Student: The target is a TonB C-terminal domain-containing protein from Betaproteobacteria, and the site lies mostly on its strands and neighbouring loops. The binder is an antibody Fv.

Target: MVCPTQVKPELPRRALQEGTSGVVRAQARISGGVVKEVTILSGPRVFHAAVRSAMLQYKCVSGADDVIAVQEFEFKIE

Starting binder: VH: EVQLQQSGAELVKPGASVKLSCTSSGFTFTDYYIQWVKQRPEEGLEWIGRINPSYGSTKYDPKFQGKATITVDTSSNTAYLQLNSLTSEDTALYYCTRGSKFLTFVSAYWGQGTLVTVSA VL: DIQMTQSPASLSASVGETVTITCRASGNIITLLSWFQQKQGKSPQLLVYSASNLADGVPSRFSGSGSGTQYSLKINSLQPEDFGTYYCQHSLDLPLTFGGGTKLEIK

Backbone model:
């Protein structure tokens, strides 16, 4: 497990109000066990801040080399 | 211990359908994608599609749209691959894999494979 | 869709030799590439993820490298257990395509 501690993104109030669902793909650069940079690759803008905020709080395995990881976050309003 | 246990070999006639199963243990089923991969002799590996067990949402390689249907039963930690309108081209070994949601679909764990033979 | 071109299709080598297998992607895959080993009659096993990170339990004689569209798997000091078929796979976006495979045979 590259990041044993992960934070679940909060569902934004605007997405709840509008009934917006979607998938966000985000890239993390991990260095020294910490997510240093998050780049949103695709997905509805309403979720971008929540995804970025969650990923920056991850606690990851510290290694000699940086790791590039892409994660999908599926948001579904039911 | 992570395990993906697949159903046994199938011998089927052209035009029929078949439904393969993949039962997971040793991890939280809804935390990962379940993916299916086809391997024909001399043709290599082909990714078929994946399912998110949390929502039942699927994505497929366009080559398999209409041919393959992936479903899950979360109460039994089981994913299914249904193949329709079978032809000799569908004779292959079919693997299920556990796809990471974090390292986007990286398949560290594979089932043992299910052989499907389509024969008149 | 991203296509993976893997070379060579087959390779014959002796125990103790060093070999290199390559994959070329049809577009930039930003190091999102995995390498798998498949021995005869067995399921594929992950060797490398994110281009250069060894999966757990993989011997250090394996190394992955590359960026952009060009990626390589290097096997130093081949051992008898290293013979089999090797596949690359990108994970940039769906569908996840594999390279055509490289069959590594003992001479």
């Amino acid at each position: 497990m590259v990041c044993p501690t992960q934070v679940k993104p909060e569902l934004p109030r605007r997405a709840l109000q509008e009934g917006t669902s979607g998938v966000v793909r985000a890239q993390a650069r991990i260095s020294g066990g910490v997510v240093k940079e998050v780049t949103i690759l695709s997905g509805p803008r309403v979720f971008h801040a929540a995804v970025r905020s969650a990923m920056l709080q991850y606690k990851c395995v510290s290694g000699a080399d940086d790791v590039i990881a892409v994660q999908e976050f599926e948001f579904k309003i039911e | 211990e992570v395990q993906l246990q697949q159903s046994g070999a199938e011998l089927v006639k052209p035009g029929a359908s078949v439904k393969l199963s993949c039962t997971s243990s040793g991890f939280t089923f809804t935390d990962y994608y379940i993916q299916w991969v086809k391997q024909r002799p001399e043709e290599g590996l082909e990714w078929i599609g994946r399912i998110n067990p949390s929502y039942g949402s699927t994505k497929y390689d366009p080559k398999f749209q209409g041919k393959a249907t992936i479903t899950v039963d979360t109460s039994s930690n089981t994913a299914y691959l249904q193949l329709n309108s079978l032809t000799s081209e569908d004779t292959a070994l079919y693997y299920c894999t556990r796809g990471s949601k974090f390292l986007t679909f990286v398949s560290a764990y594979w089932g043992q494979g299910t052989l499907v033979t389509v024969s008149a | 869709d991203i296509q993976m071109t893997q070379s060579p299709a087959s390779l014959s080598a002796s125990v103790g030799e060093t070999v290199t297998i390559t994959c070329r992607a049809s577009g930039n895959i930003i190091t999102l590439l995995s390498w798998f080993q498949q021995k005869q009659g067995k399921s594929p096993q992950l060797l490398v993820y994110s281009a250069s990170n060894l999966a757990d339990g993989v011997p250090s004689r394996f190394s992955g490298s590359g960026s952009g569209t060009q990626y390589s798997l290097k096997i130093n000091s081949l051992q008898p257990e290293d013979f089999g078929t090797y596949y690359c796979q990108h994970s940039l976006d769906l569908p996840l395509t594999f390279g055509g495979g490289t069959k590594l045979e003992i001479k």

Tutor: All the structures and binding effects we discuss are computed predictions, not measurements. Numbering is sequential along each chain, and binder residues are marked heavy or light. Each mutant is compared with the parent sequence, the best design so far.

Student: Is heavy Y33F with light T31V likely to make the binder stickier?

Tutor: No, likely less sticky. Heavy Y33 hydrogen-bonds to target E72, whereas phenylalanine, lacking the hydroxyl, only rests against it. Light V31 gains fuller contact with target I68, but heavy T104 loses a hydrogen bond to the target's V70 backbone. The missing hydroxyl is a plausible cause, though neither substitution is tested alone.

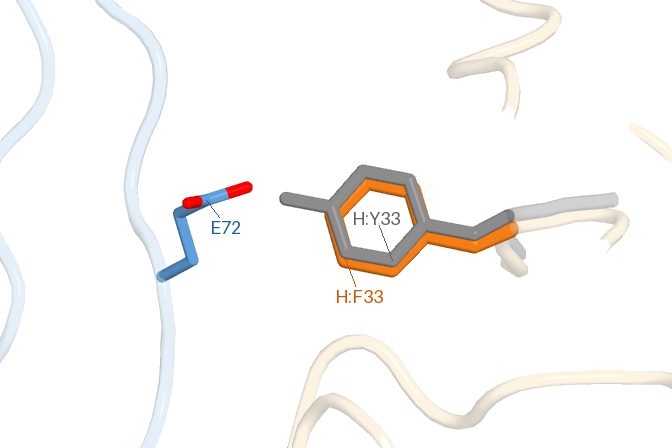
Heavy Y33F beside target E72, with the old side chain gray, the new one orange and the target blue. Here and below, any dashes link polar atoms that lie close in one sampled model; a bond that most other predictions lack is treated as absent in the text.

Student: Is the mutant with heavy Y32G and Y55D worth pursuing?

Tutor: No, it is predicted to bind far worse. Heavy Y32 grazes target M1, and heavy Y55 lies against target E74 and K76. The mutant has no reliable pose, so I can only infer that aspartate might repel E74, or that glycine might loosen its loop.

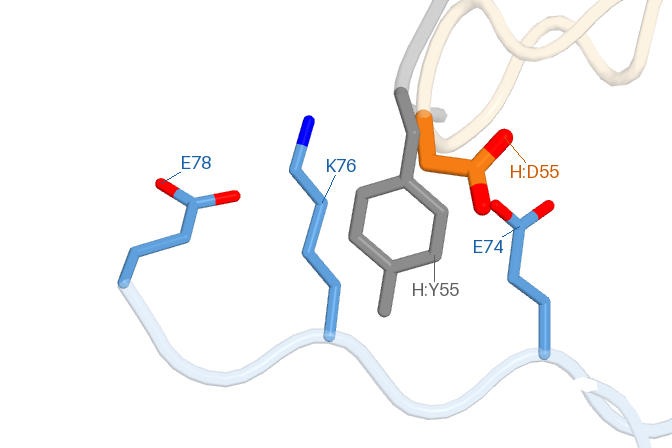
Heavy Y55D laid onto the parent's pose, near target E74, K76 and E78.

Student: Is heavy F102Y an improvement over the parent sequence?

Tutor: No, it is a predicted step backward. This CDR-H3 phenylalanine nestles among target V2, C3, I30, Y58, A69 and Q71. Tyrosine instead meets Q6, Q71 and F73, and heavy K101 and T104 each lose a hydrogen bond. The largely nonpolar pocket probably accommodates a hydroxyl poorly.

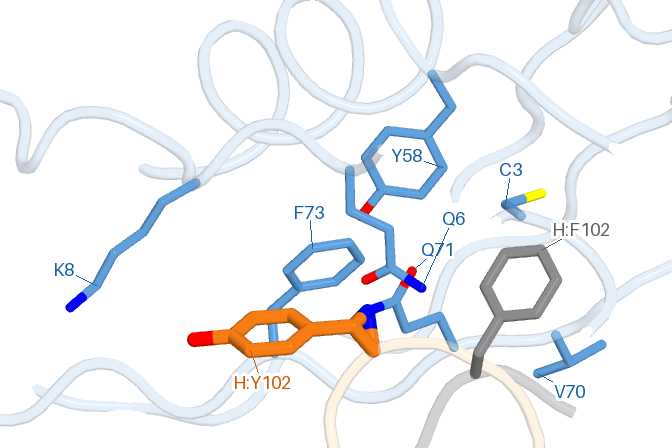
Heavy F102Y among target residues including Q6, Y58, Q71 and F73.

Student: Does heavy S57P make this a better binder?

Tutor: No, a worse one in the prediction. The CDR-H2 serine hydrogen-bonds to target E74. Proline cannot donate that bond and constrains the backbone, but without a trustworthy pose this explanation is tentative.

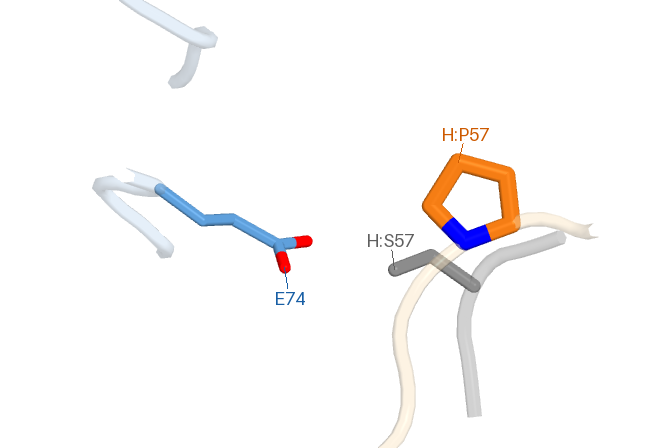
Heavy S57P near target E74.

Student: Does heavy T104L leave binding intact?

Tutor: Yes, predicted binding is essentially untouched. The backbone pairing with target V70 survives, while threonine's additional hydrogen bond gives way to leucine's contact with target E72. These may offset each other, and the parent sequence stays.

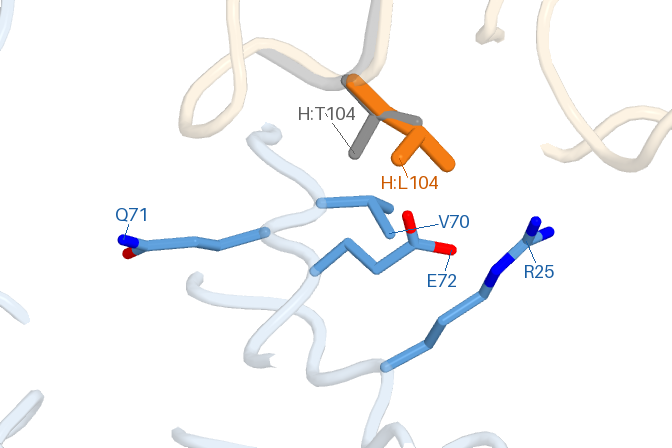
Heavy T104L with target R25, V70, Q71 and E72.

Student: Is heavy R50E with heavy F102L likely to make it stickier?

Tutor: No, likely less sticky. Heavy R50 forms a salt bridge with target E72, and glutamate puts two negative charges side by side. Heavy L102 also reaches less of the pocket, touching target C3 and Q71. I suspect the repulsion, but this pair alone cannot separate the effects.

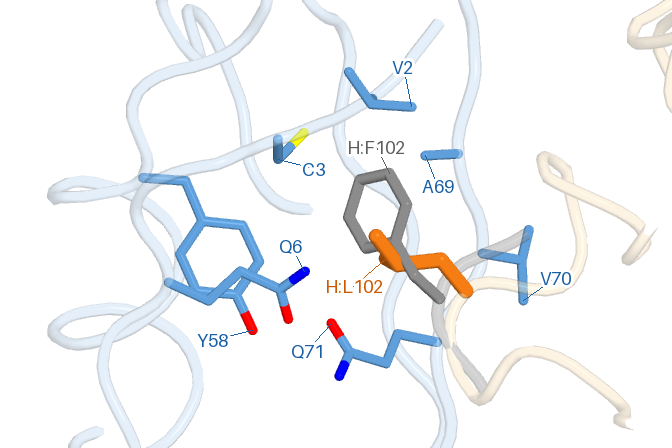
Heavy F102L with target residues including C3, Y58 and Q71.

Student: Is light S50D worth pursuing?

Tutor: Not for binding, which is predicted to be unchanged. This CDR-L2 position loses its hydrogen bond to the target's I68 backbone, and backbone pairing with target V70 passes from heavy T104 to L103. The serine's bond appears dispensable.

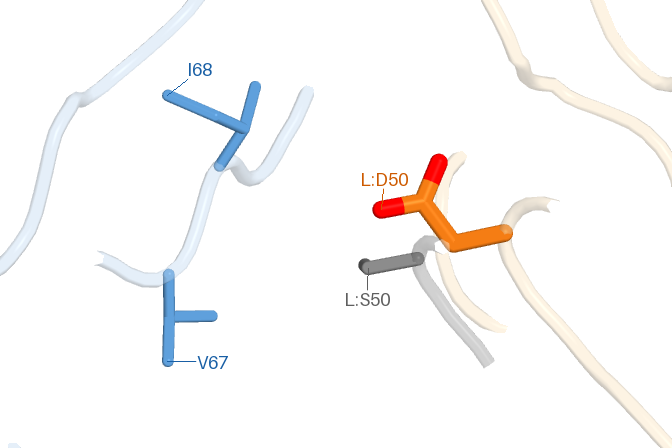
Light S50D beside target V67 and I68.

Student: Is heavy F102L alone an improvement?

Tutor: No, it is modelled as on par. Leucine keeps contact with target C3, A69 and Q71, so a smaller nonpolar side chain seems adequate. That points to heavy R50E as the harmful half of the earlier pair.

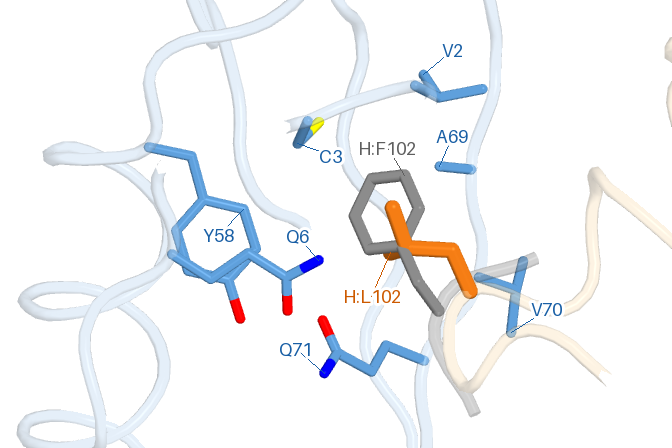
Heavy F102L with target residues including C3, A69 and Q71.

Student: Does light L32I make it a better binder?

Tutor: No, it is predicted to be no different. Both side chains sit against target V70 from CDR-L1. The pose shifts and CDR-H3 trades some contacts, but either nonpolar shape apparently serves.

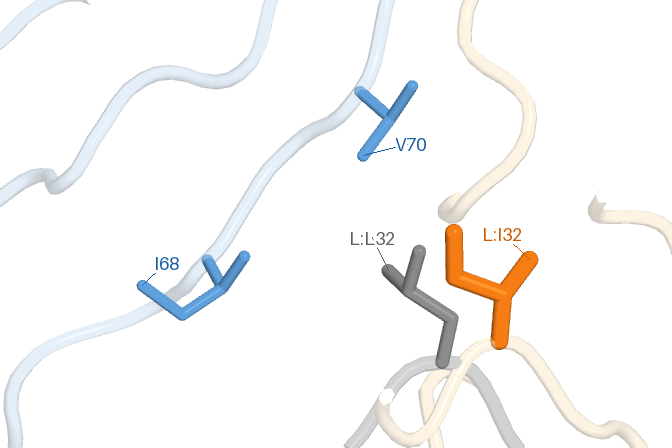
Light L32I beside target I68 and V70.

Student: Does light D93N leave binding intact?

Tutor: Yes, computed binding is about the same. Aspartate and asparagine both only brush target R25 from CDR-L3, so the charge seems to matter little in this pose.

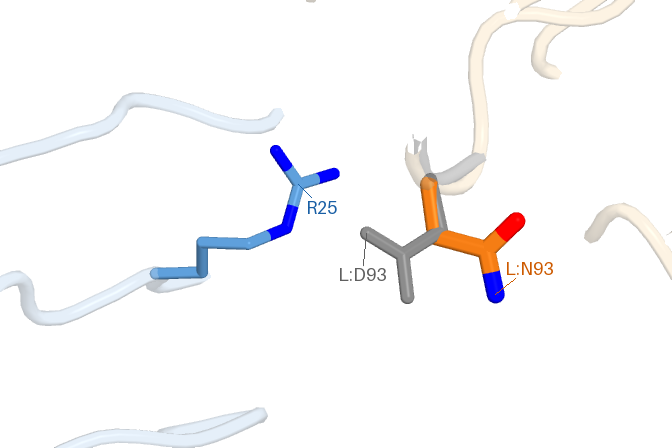
Light D93N near target R25.

Student: Is light A55E likely to make the binder stickier?

Tutor: Yes, likely stickier, and it joins the parent sequence. Neither residue at this CDR-L2 position touches the target steadily. Elsewhere, hydrogen bonds move: heavy K101 switches from target E72 to Q71, and heavy T104 trades one to V70 for one to the E72 backbone. Light L32 also gains target A69. Any effect seems indirect, and the contacts don't establish its cause.

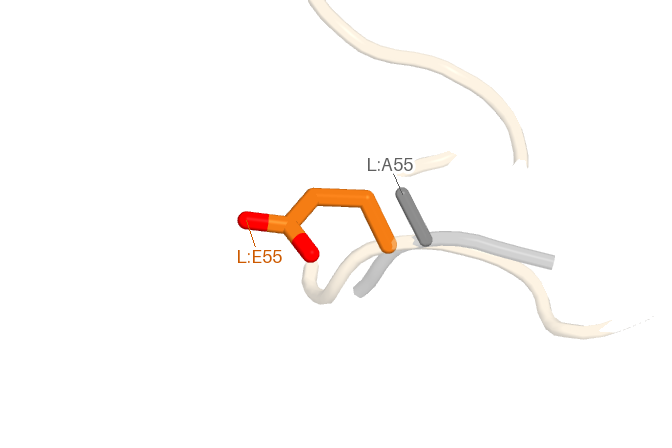
Light A55E, with no target residue close enough to draw.

Student: Is light N53I with light D93Y worth pursuing?

Tutor: Not for binding, which is expected to stay level. Isoleucine settles against target V67, which asparagine hardly reaches. However, light D93 has a salt bridge with target R25 in the current parent sequence, and tyrosine gives it up. A gain and a loss may cancel, or both may be small.

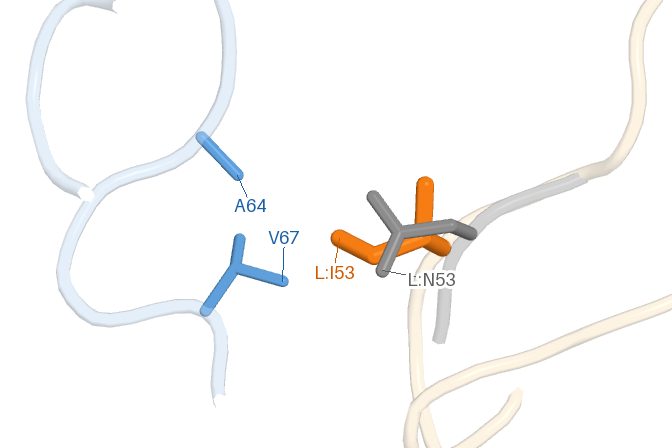
Light N53I beside target A64 and V67.

Student: Is heavy S57Y an improvement over the parent sequence?

Tutor: No, it is a large predicted step backward. Tyrosine leans on target V23 and E74 but loses serine's hydrogen bond to E74. Even a new salt bridge from heavy R50 to E74 does not compensate. Together with the proline result, this suggests a small hydrogen-bond donor fits best.

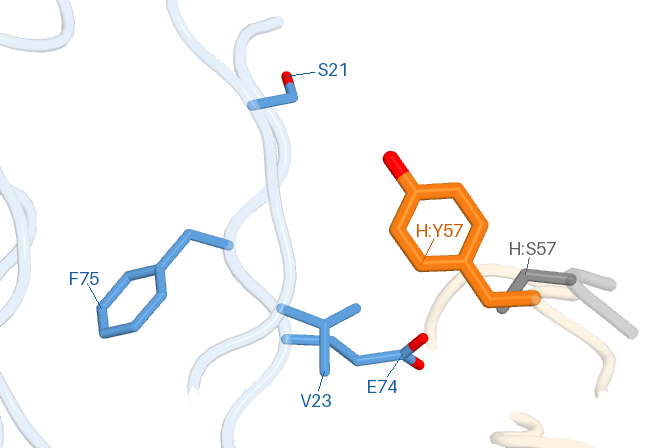
Heavy S57Y with target S21, V23, E74 and F75.

Student: Does light N53Y make it a better binder?

Tutor: Yes, it is predicted to, and it is carried forward. Tyrosine covers target V67 and hydrogen-bonds to the target's D65 backbone, although light S50 loses its bond to target I68. A ring with a polar tip may offer more than isoleucine can, though that substitution is only seen in a pair.

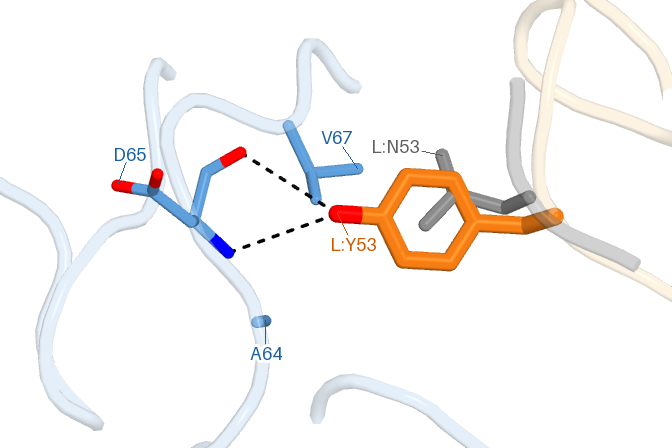
Light N53Y with target A64, D65 and V67.

Student: Does heavy F105Y leave binding intact?

Tutor: No, it severely impairs predicted binding. The phenylalanine rests on target E72, while tyrosine finds no lasting contact. Heavy K101 loses its bond to target Q71, and heavy F102 changes partners. Perhaps this CDR-H3 cannot place the added hydroxyl without rearranging.

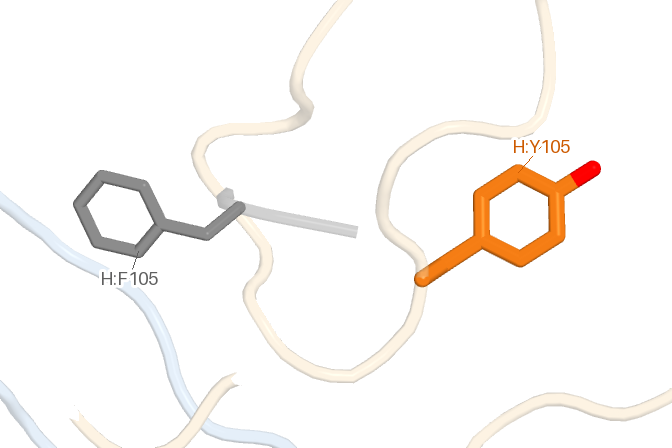
Heavy F105Y, with the old binder laid onto the new pose and no target residue close enough to draw.

Student: Is heavy S100G together with F105Y likely to make it stickier?

Tutor: Yes, likely stickier, and both enter the parent sequence. Heavy Y105 now touches target E72 and hydrogen-bonds to it, while heavy F102 regains packing against target Y58 and Q71. Heavy position 100 has no steady target contact either way, so glycine may give the loop the room or flexibility to seat the tyrosine. What S100G does alone is unknown.

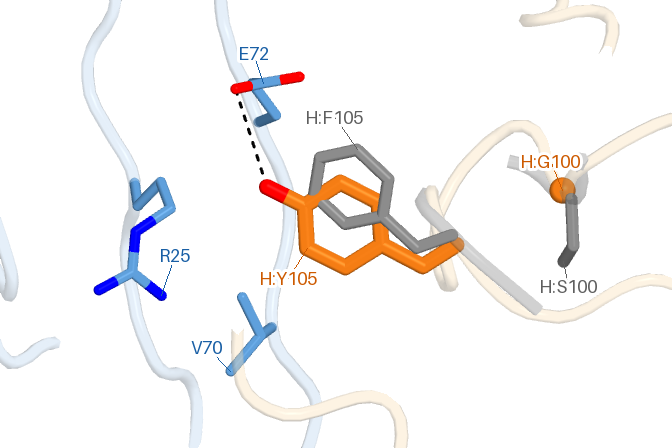
Heavy S100G and F105Y with target R25, V70 and E72.

Student: Is heavy Y105R worth pursuing?

Tutor: No, it is predicted to bind far worse. Arginine could in principle pair with target E72, but it makes no stable contact. Tyrosine's packing and hydrogen bond vanish, and the pose shifts. Opposite charge apparently cannot replace a well-placed ring.

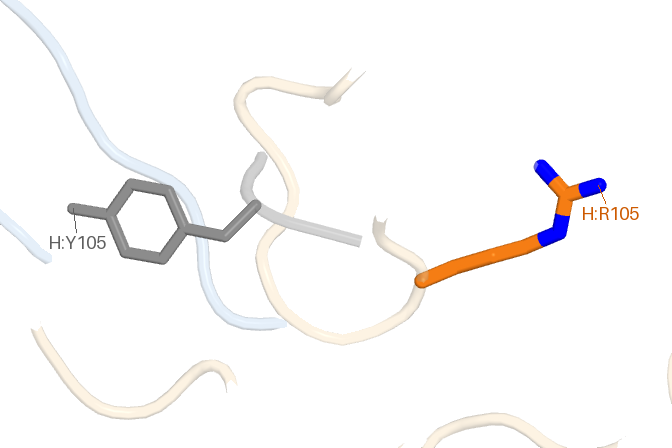
Heavy Y105R, with the old binder laid onto the new pose and no target residue close enough to draw.

Student: Which design comes out best overall?

Tutor: The one carrying light A55E and N53Y with heavy S100G and F105Y. It is predicted to bind far better than the start, and its interface is modelled with confidence.

Final binder: VH: EVQLQQSGAELVKPGASVKLSCTSSGFTFTDYYIQWVKQRPEEGLEWIGRINPSYGSTKYDPKFQGKATITVDTSSNTAYLQLNSLTSEDTALYYCTRGGKFLTYVSAYWGQGTLVTVSA VL: DIQMTQSPASLSASVGETVTITCRASGNIITLLSWFQQKQGKSPQLLVYSASYLEDGVPSRFSGSGSGTQYSLKINSLQPEDFGTYYCQHSLDLPLTFGGGTKLEIK

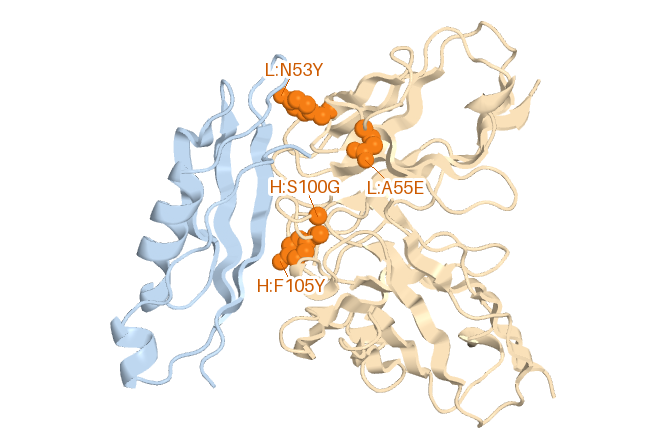
The final complex, with the target pale blue, the binder pale orange and the substituted side chains as orange spheres.

Student: So what does this target want from a binder?

Tutor: The predictions favor hydrogen-bond donors and a positive charge around its two strand glutamates. Target E72 takes heavy Y33, R50 and Y105, the last helping only alongside heavy G100. Target E74 takes heavy N52 and a small S57, with heavy Y55 lying against it.

They also favor a nonpolar residue at heavy 102, phenylalanine or leucine, while heavy K101 and T104 hydrogen-bond along the target strand. On the light chain, they favor a branched nonpolar residue at 32 against target V70, tyrosine at 53 reaching target D65 and V67, and glutamate at 55 for unclear reasons. Light L92 and D93 hold target R25, though light 93, like light 50 and heavy 104, tolerates the substitutions tried.

They argue against a negative charge at heavy 50, proline or tyrosine at heavy 57, tyrosine at heavy 102, and, at heavy 105, arginine or a tyrosine unaccompanied by G100. Replacing the tyrosines at heavy 32, 33 and 55 also looks risky, although that evidence comes only from paired substitutions.